# Side-chain swaps in a nanobody against FliW

The target is the flagellar assembly factor FliW from Nautiliaceae, possibly one domain of it: MKFLVKKPIPGFENISEVELQKIDDTFAILKDTDGNVLFTLVNPFILRNDYDFEVPADIKVLLDLNENSDIEVYSNVVMKEPITEAIVNFKAPFIFNKSNNTMAQVILENEGYLKIGDFVKE

The starting binder is a nanobody (VHH): QLQLVESGGGLVQAGGSLRLSCTASGSTSLMGWFRQGPGKEREFVAVILWIGGLTYYVDSVKGRFTISRDNAKNTLYLQMNSLKSEDTAVYYCAAQALGSDTHEAYWGKGTRVTVSS

Structure prediction before any mutation:
Amino acid sequence: MKFLVKKPIPGFENISEVELQKIDDTFAILKDTDGNVLFTLVNPFILRNDYDFEVPADIKVLLDLNENSDIEVYSNVVMKEPITEAIVNFKAPFIFNKSNNTMAQVILENEGYLKIGDFVKE
Amino acid sequence: QLQLVESGGGLVQAGGSLRLSCTASGSTSLMGWFRQGPGKEREFVAVILWIGGLTYYVDSVKGRFTISRDNAKNTLYLQMNSLKSEDTAVYYCAAQALGSDTHEAYWGKGTRVTVSS
């Protein structure tokens, strides 16, 4: 499914359109249409029970969000071995509005990057 | 830099089978297959996450295609069975280097698959 980028992604400002491929309830893959980058994405709410945020007003406007919008939220993960060393970007989740095929990355003031091993016990 | 080399493409009759291979020059966190048919955009086919990990397929190939990995040979495979004319495409191997924080995608040059009726 393709999405229009409504706010320049930090570090990837030349990307204007992305393709999201949902893998299962936990993982997704995001690529730009030119094929220069791949993101491994994870559902952050599955990984952290206490993860929650209110979508900022500017993002609500950019994505035309309302109570009927079909949205998905993902965090970027840098995969490492072992998996407990993988790093999840909880600071900057991606928000996808599937109702109008728009997306943006949000920057959250009170969140950060965490190793999986620091919040998920195996 | 990660290098990817595909092989195994060719001409095959509908209902036939082919096995594609992709050899990577280094460790990967994600490997997958994409394809580009005549006059179409490049589309997702199948992916495998890290060694021995989760696999996923686009609906149009489920039950017909199998992605697998041979760790000893650092090689990704796509077994394609019950091929249809719609499967005619250039097939690309794609990968992300293990531990990469630049999210750079690496692509092979592609291998052509032609399914004749």

The site consists mostly of FliW strands and loops, with nonpolar side chains such as I23, F27, I29 and M79 alongside charged residues and accessible backbone groups. Below, target residues are always marked as such, and all others belong to the nanobody. Numbering is sequential along each chain and follows no antibody scheme.

All structures and binding effects here are computed, not measured. Each mutant is built from, and compared with, the best design so far, called the working design.

## 1. Q96I + T102I

Q96I + T102I comes out behind in the prediction. Q96 hydrogen-bonds to target T40 and the backbone of target L38, while T102 only grazes target F12. Isoleucine's side chain cannot make those bonds, a plausible cost, although the mutant has no reliable bound model to confirm it.

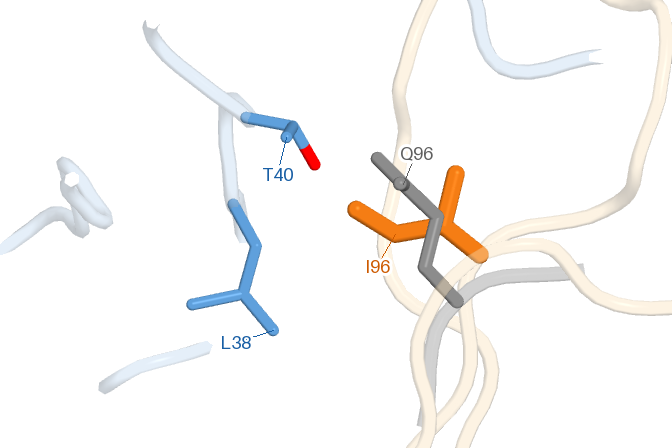
Q96I beside target L38 and T40, with the old side chain gray, the new one orange and target residues blue. Only one of the repeated predictions is pictured each time, with dashes for its possible hydrogen bonds; the text counts only contacts that most of the models share.

## 2. S29M + L54V

With S29M + L54V, predicted binding is reduced. S29 rests against target M79, and L54 against target I23. Methionine may crowd the first contact or valine fall short of the second, but the mutant's placement is uncertain.

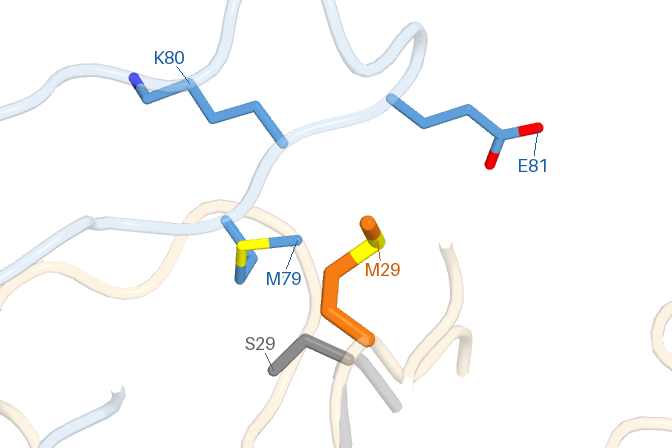
S29M near target M79, K80 and E81.

## 3. V47E + G99V

V47E + G99V lowers predicted binding and yields no dependable complex. V47 touches target I29, and G99 forms a backbone hydrogen bond with target M79. Either a charge at a nonpolar contact or a branched side chain beside closely paired backbones could be responsible.

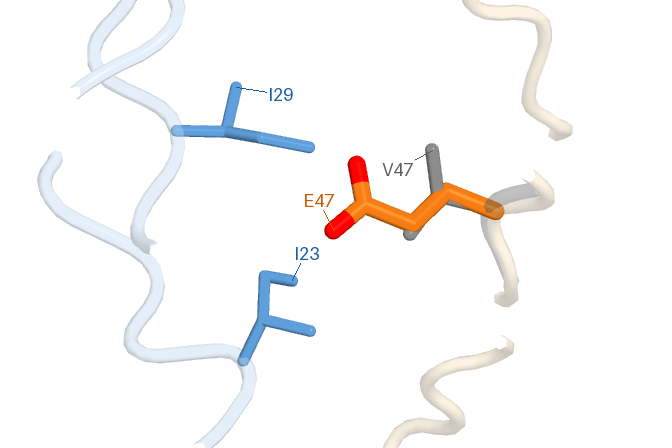
V47E overlaid on the working design's pose, with target I23 and I29.

## 4. L98K

L98K falls behind in the prediction. L98 lies against target M79 and K80. The lysine cannot be placed with confidence, but it probably offers poorer nonpolar packing and brings like charge near target K80.

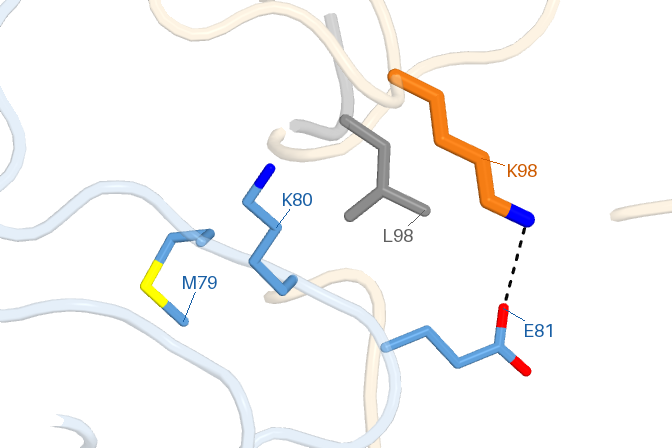
L98K beside target M79, K80 and E81.

## 5. Q96Y + G99D

For Q96Y + G99D, predicted binding drops, and the new contacts are unresolved. The original residues hydrogen-bond to target L38, T40 and M79. Such bonds need precise geometry, which either larger replacement might disturb.

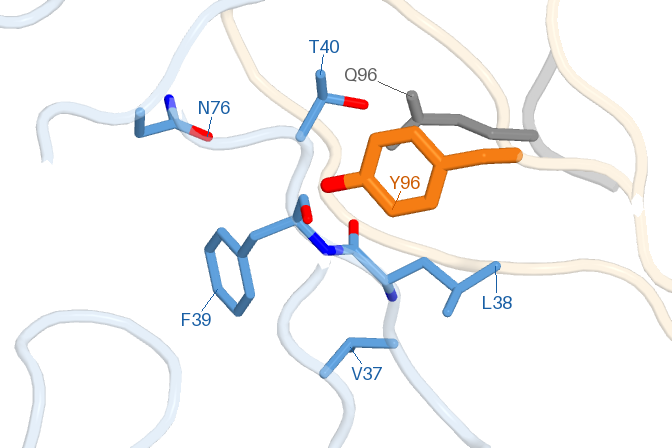
Q96Y overlaid on the working design's pose, near target L38, T40 and N76.

## 6. L30I + V47T

L30I + V47T trails the working design in the prediction. Both L30 and V47 contact target I29. Isoleucine moves a branch point and threonine adds a hydroxyl, so this patch may be sensitive to shape or polarity; no trustworthy structure settles which.

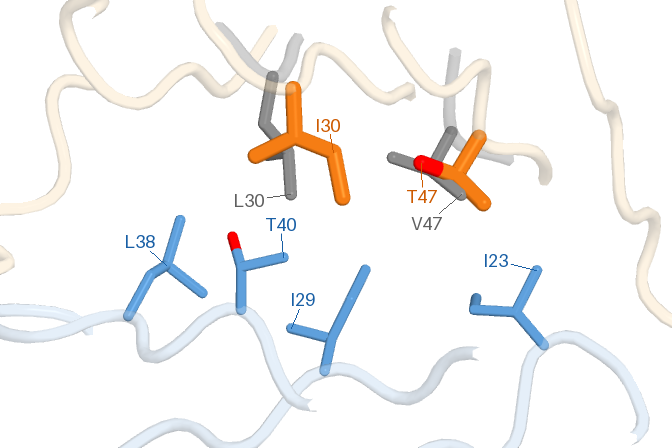
L30I + V47T with target I23, I29, L38 and T40.

## 7. L54R + H103P

L54R + H103P leaves predicted binding essentially unchanged and is not kept. Position 54 trades target I23 for contact with target F27 and a salt bridge to target D24, while W50 gains target E81. Proline retains histidine's packing against target F12 and F39 and its backbone bond to target L38. It adds target V37 but loses a hydrogen bond to target N76. Gains and losses may cancel.

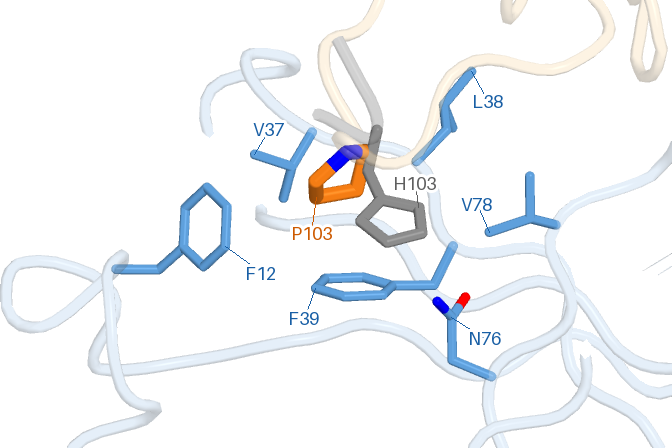
H103P among target F12, V37, L38, F39 and N76.

## 8. D101E

D101E comes out ahead in the prediction and becomes the working design. Aspartate scarcely reaches target V78, whereas glutamate settles against it. Since the charge is the same, the extra methylene group probably helps through reach and packing.

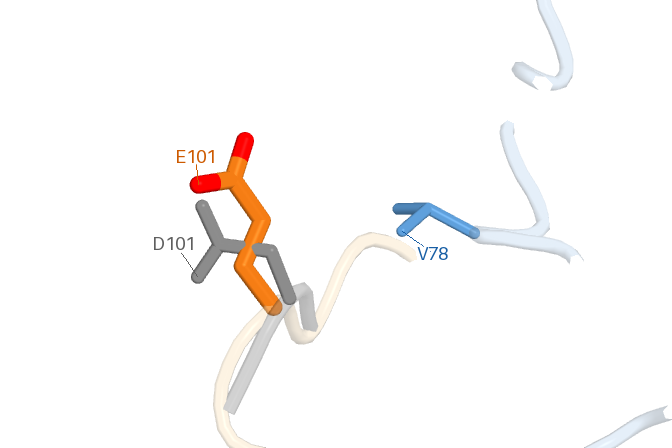
D101E beside target V78.

## 9. Q96L + H103G

With Q96L + H103G, predicted binding is greatly reduced, and no convincing complex emerges. Leucine cannot reproduce glutamine's hydrogen bonds to target L38 and T40. Glycine has no side chain to replace histidine against target F12 and F39. Both losses may contribute.

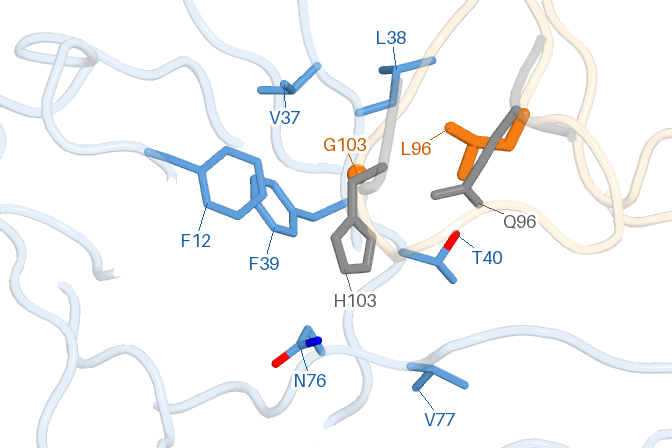
Q96L + H103G overlaid on the working design's pose, with target F12, L38, F39 and T40.

## 10. L54I + G99L

L54I + G99L lands far behind in the prediction. In the working design, L54 now contacts target F27, and G99 still bonds to the backbone of target M79. Bulk at 99 may obstruct that approach, though the mutant's geometry is uncertain and L54I could share the blame.

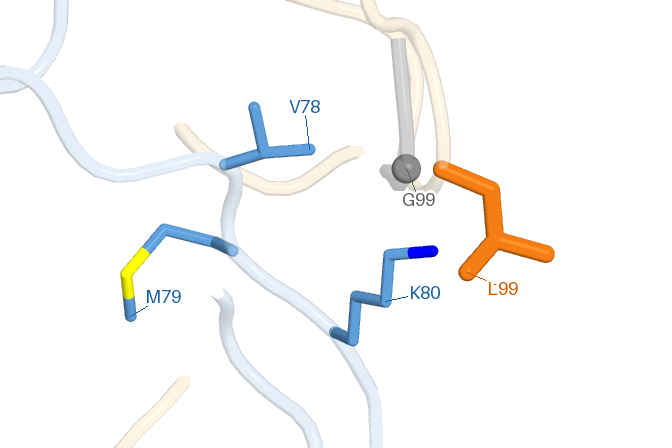
G99L near target V78, M79 and K80.

## 11. G99F + S100R

G99F + S100R sharply reduces predicted binding, leaving no reliable arrangement to inspect. S100 only brushes target V78, so suspicion falls on the large ring beside the backbone bond to target M79. An effect of arginine cannot be excluded.

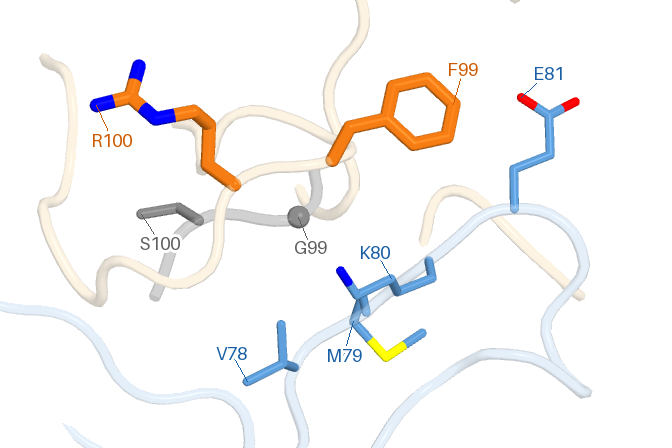
G99F + S100R with target V78, M79, K80 and E81.

## 12. H103G

H103G alone comes out behind in the prediction. The backbone bond to target L38 survives, but packing against target F12 and F39 disappears, suggesting that the side chain itself contributes. The drop is smaller than in mutant 9, which implies that Q96L adds its own cost there.

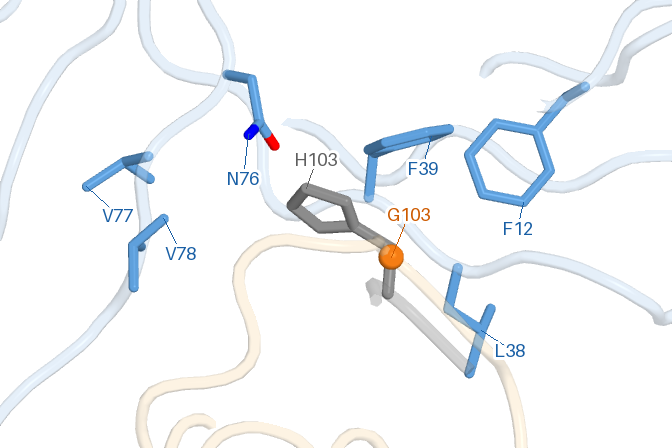
H103G near target F12, L38, F39 and N76.

## 13. W50R + L54R

With W50R + L54R, predicted binding is improved, and both swaps are carried forward. R50 replaces tryptophan's packing against target E81 with a salt bridge. R54 keeps leucine's contact with target F27 and adds a salt bridge to target D24. Arginine's long stem and charged tip seem suited to this mixed surface, although neither swap is tested alone.

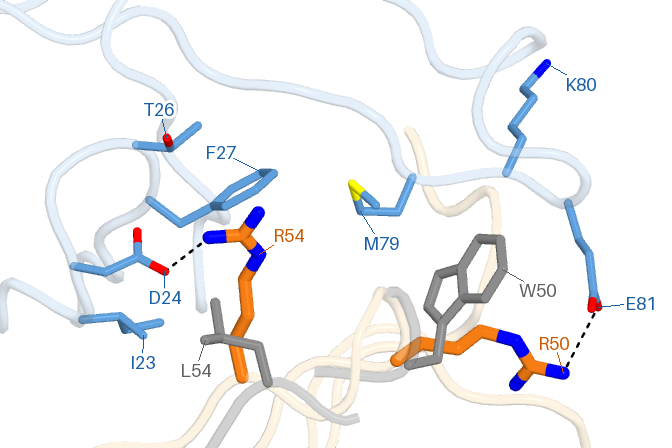
W50R + L54R with target D24, F27 and E81.

## 14. Y56F + L98I

Y56F + L98I reduces predicted binding. Position 56 loses its hydroxyl, keeps target I23 and adds target K22. Position 98 keeps target K80 but exchanges target M79 for target E81. Giving up a nonpolar partner may be the cost, but the two effects cannot be separated.

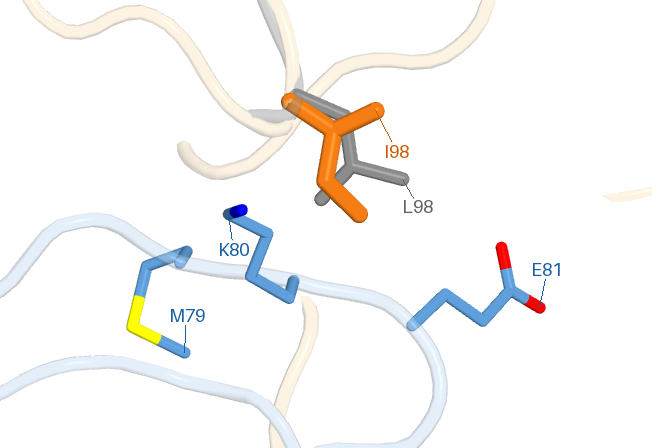
L98I beside target M79, K80 and E81.

## 15. S29M

S29M by itself falls far behind in the prediction. Methionine touches target M79 just as serine does, yet L98 loses that same partner and V47 loses target I29. The longer side chain appears to hold its own contact at the expense of packing elsewhere.

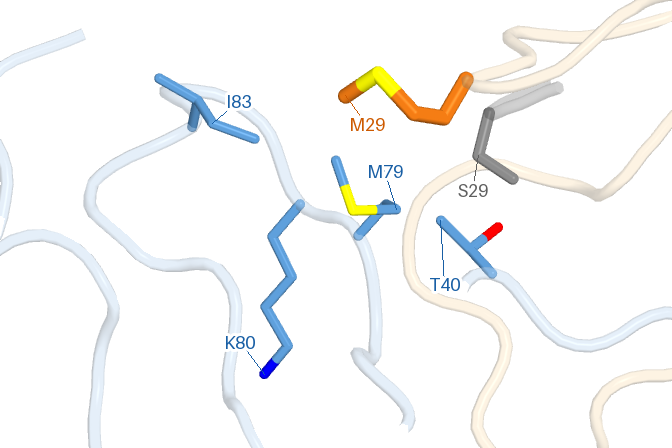
S29M among target T40, M79, K80 and I83.

## 16. R50L + I51V

R50L + I51V comes out ahead in the prediction, and both swaps enter the working design. L50 rests against target E81 without arginine's salt bridge, so that bridge seems dispensable. V51 meets target F27, M79 and I83, as isoleucine does. These contacts do not explain the gain.

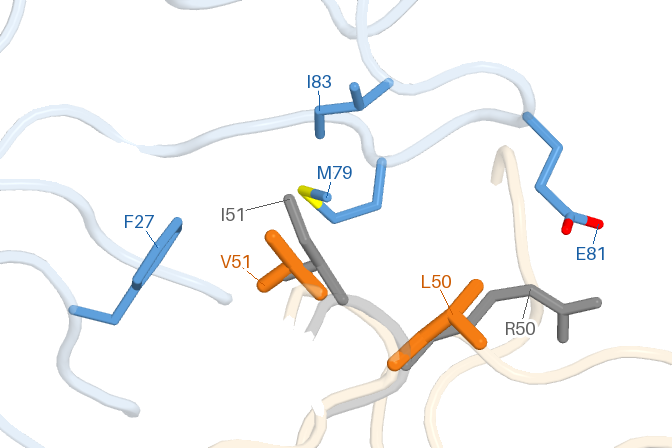
R50L + I51V with target F27, M79, E81 and I83.

## 17. A95P + E101Y

For A95P + E101Y, predicted binding is much reduced, and the bound position is unclear. A95 makes only marginal contact with target L38, while E101 lies against target V78. Proline may distort the backbone next to Q96, or tyrosine may fit poorly where glutamate sits.

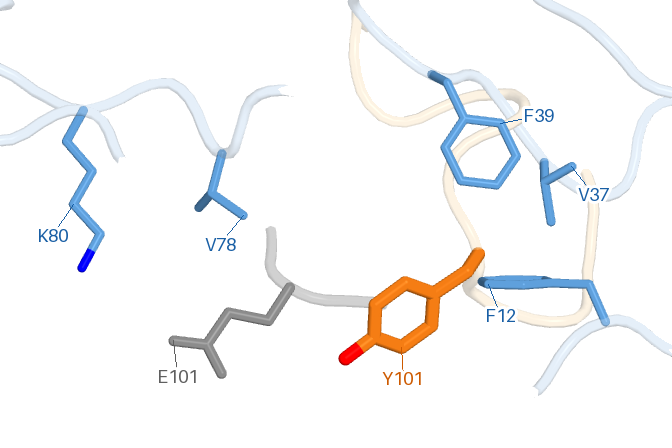
E101Y overlaid on the working design's pose, near target F12, F39, V78 and K80.

## What FliW wants from a binder

The best design is mutant 16, which differs from the start by W50L + I51V + L54R + D101E. It comes out far ahead of the start in the prediction, and its interface is modelled with moderate confidence.

Its sequence is: QLQLVESGGGLVQAGGSLRLSCTASGSTSLMGWFRQGPGKEREFVAVILLVGGRTYYVDSVKGRFTISRDNAKNTLYLQMNSLKSEDTAVYYCAAQALGSETHEAYWGKGTRVTVSS

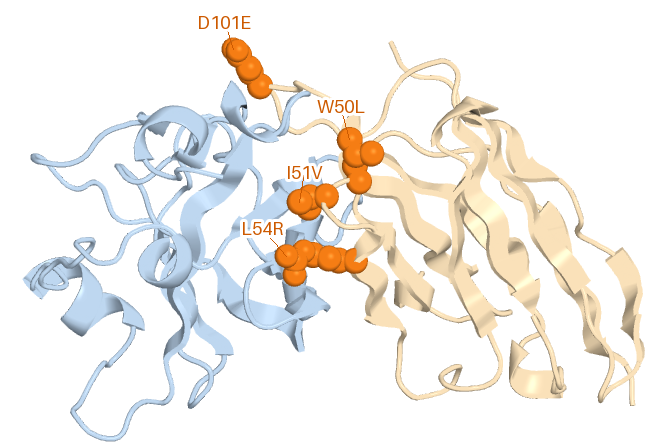
The final complex, with FliW pale blue, the nanobody pale orange and the side chains changed from the start as orange spheres.

The predictions favor a binder that hydrogen-bonds along the target's backbone. G99, H103 and A105 pair with target M79, L38 and N36, respectively, W107 bonds to target G35, and Q96 engages target L38 and T40. Glutamine at 96 and glycine at 99 look worth keeping: every mutant replacing either falls behind, although each also carries a second swap. Position 103 appears to need a side chain that can lie against target F39.

Around these bonds, the predictions favor closely fitted packing: nonpolar L30 and V47 near target I29 and I23, leucine at 98 and a small residue at 29 against target M79, and glutamate at 101 to reach target V78. Arginine at 54, spanning target D24 and F27, and aliphatic residues at 50 and 51 are supported only through paired swaps.

The predictions disfavor methionine at 29, lysine at 98 and glycine at 103. Less directly, they argue against polar side chains at 47, nonpolar or aromatic ones at 96, and added bulk at 99.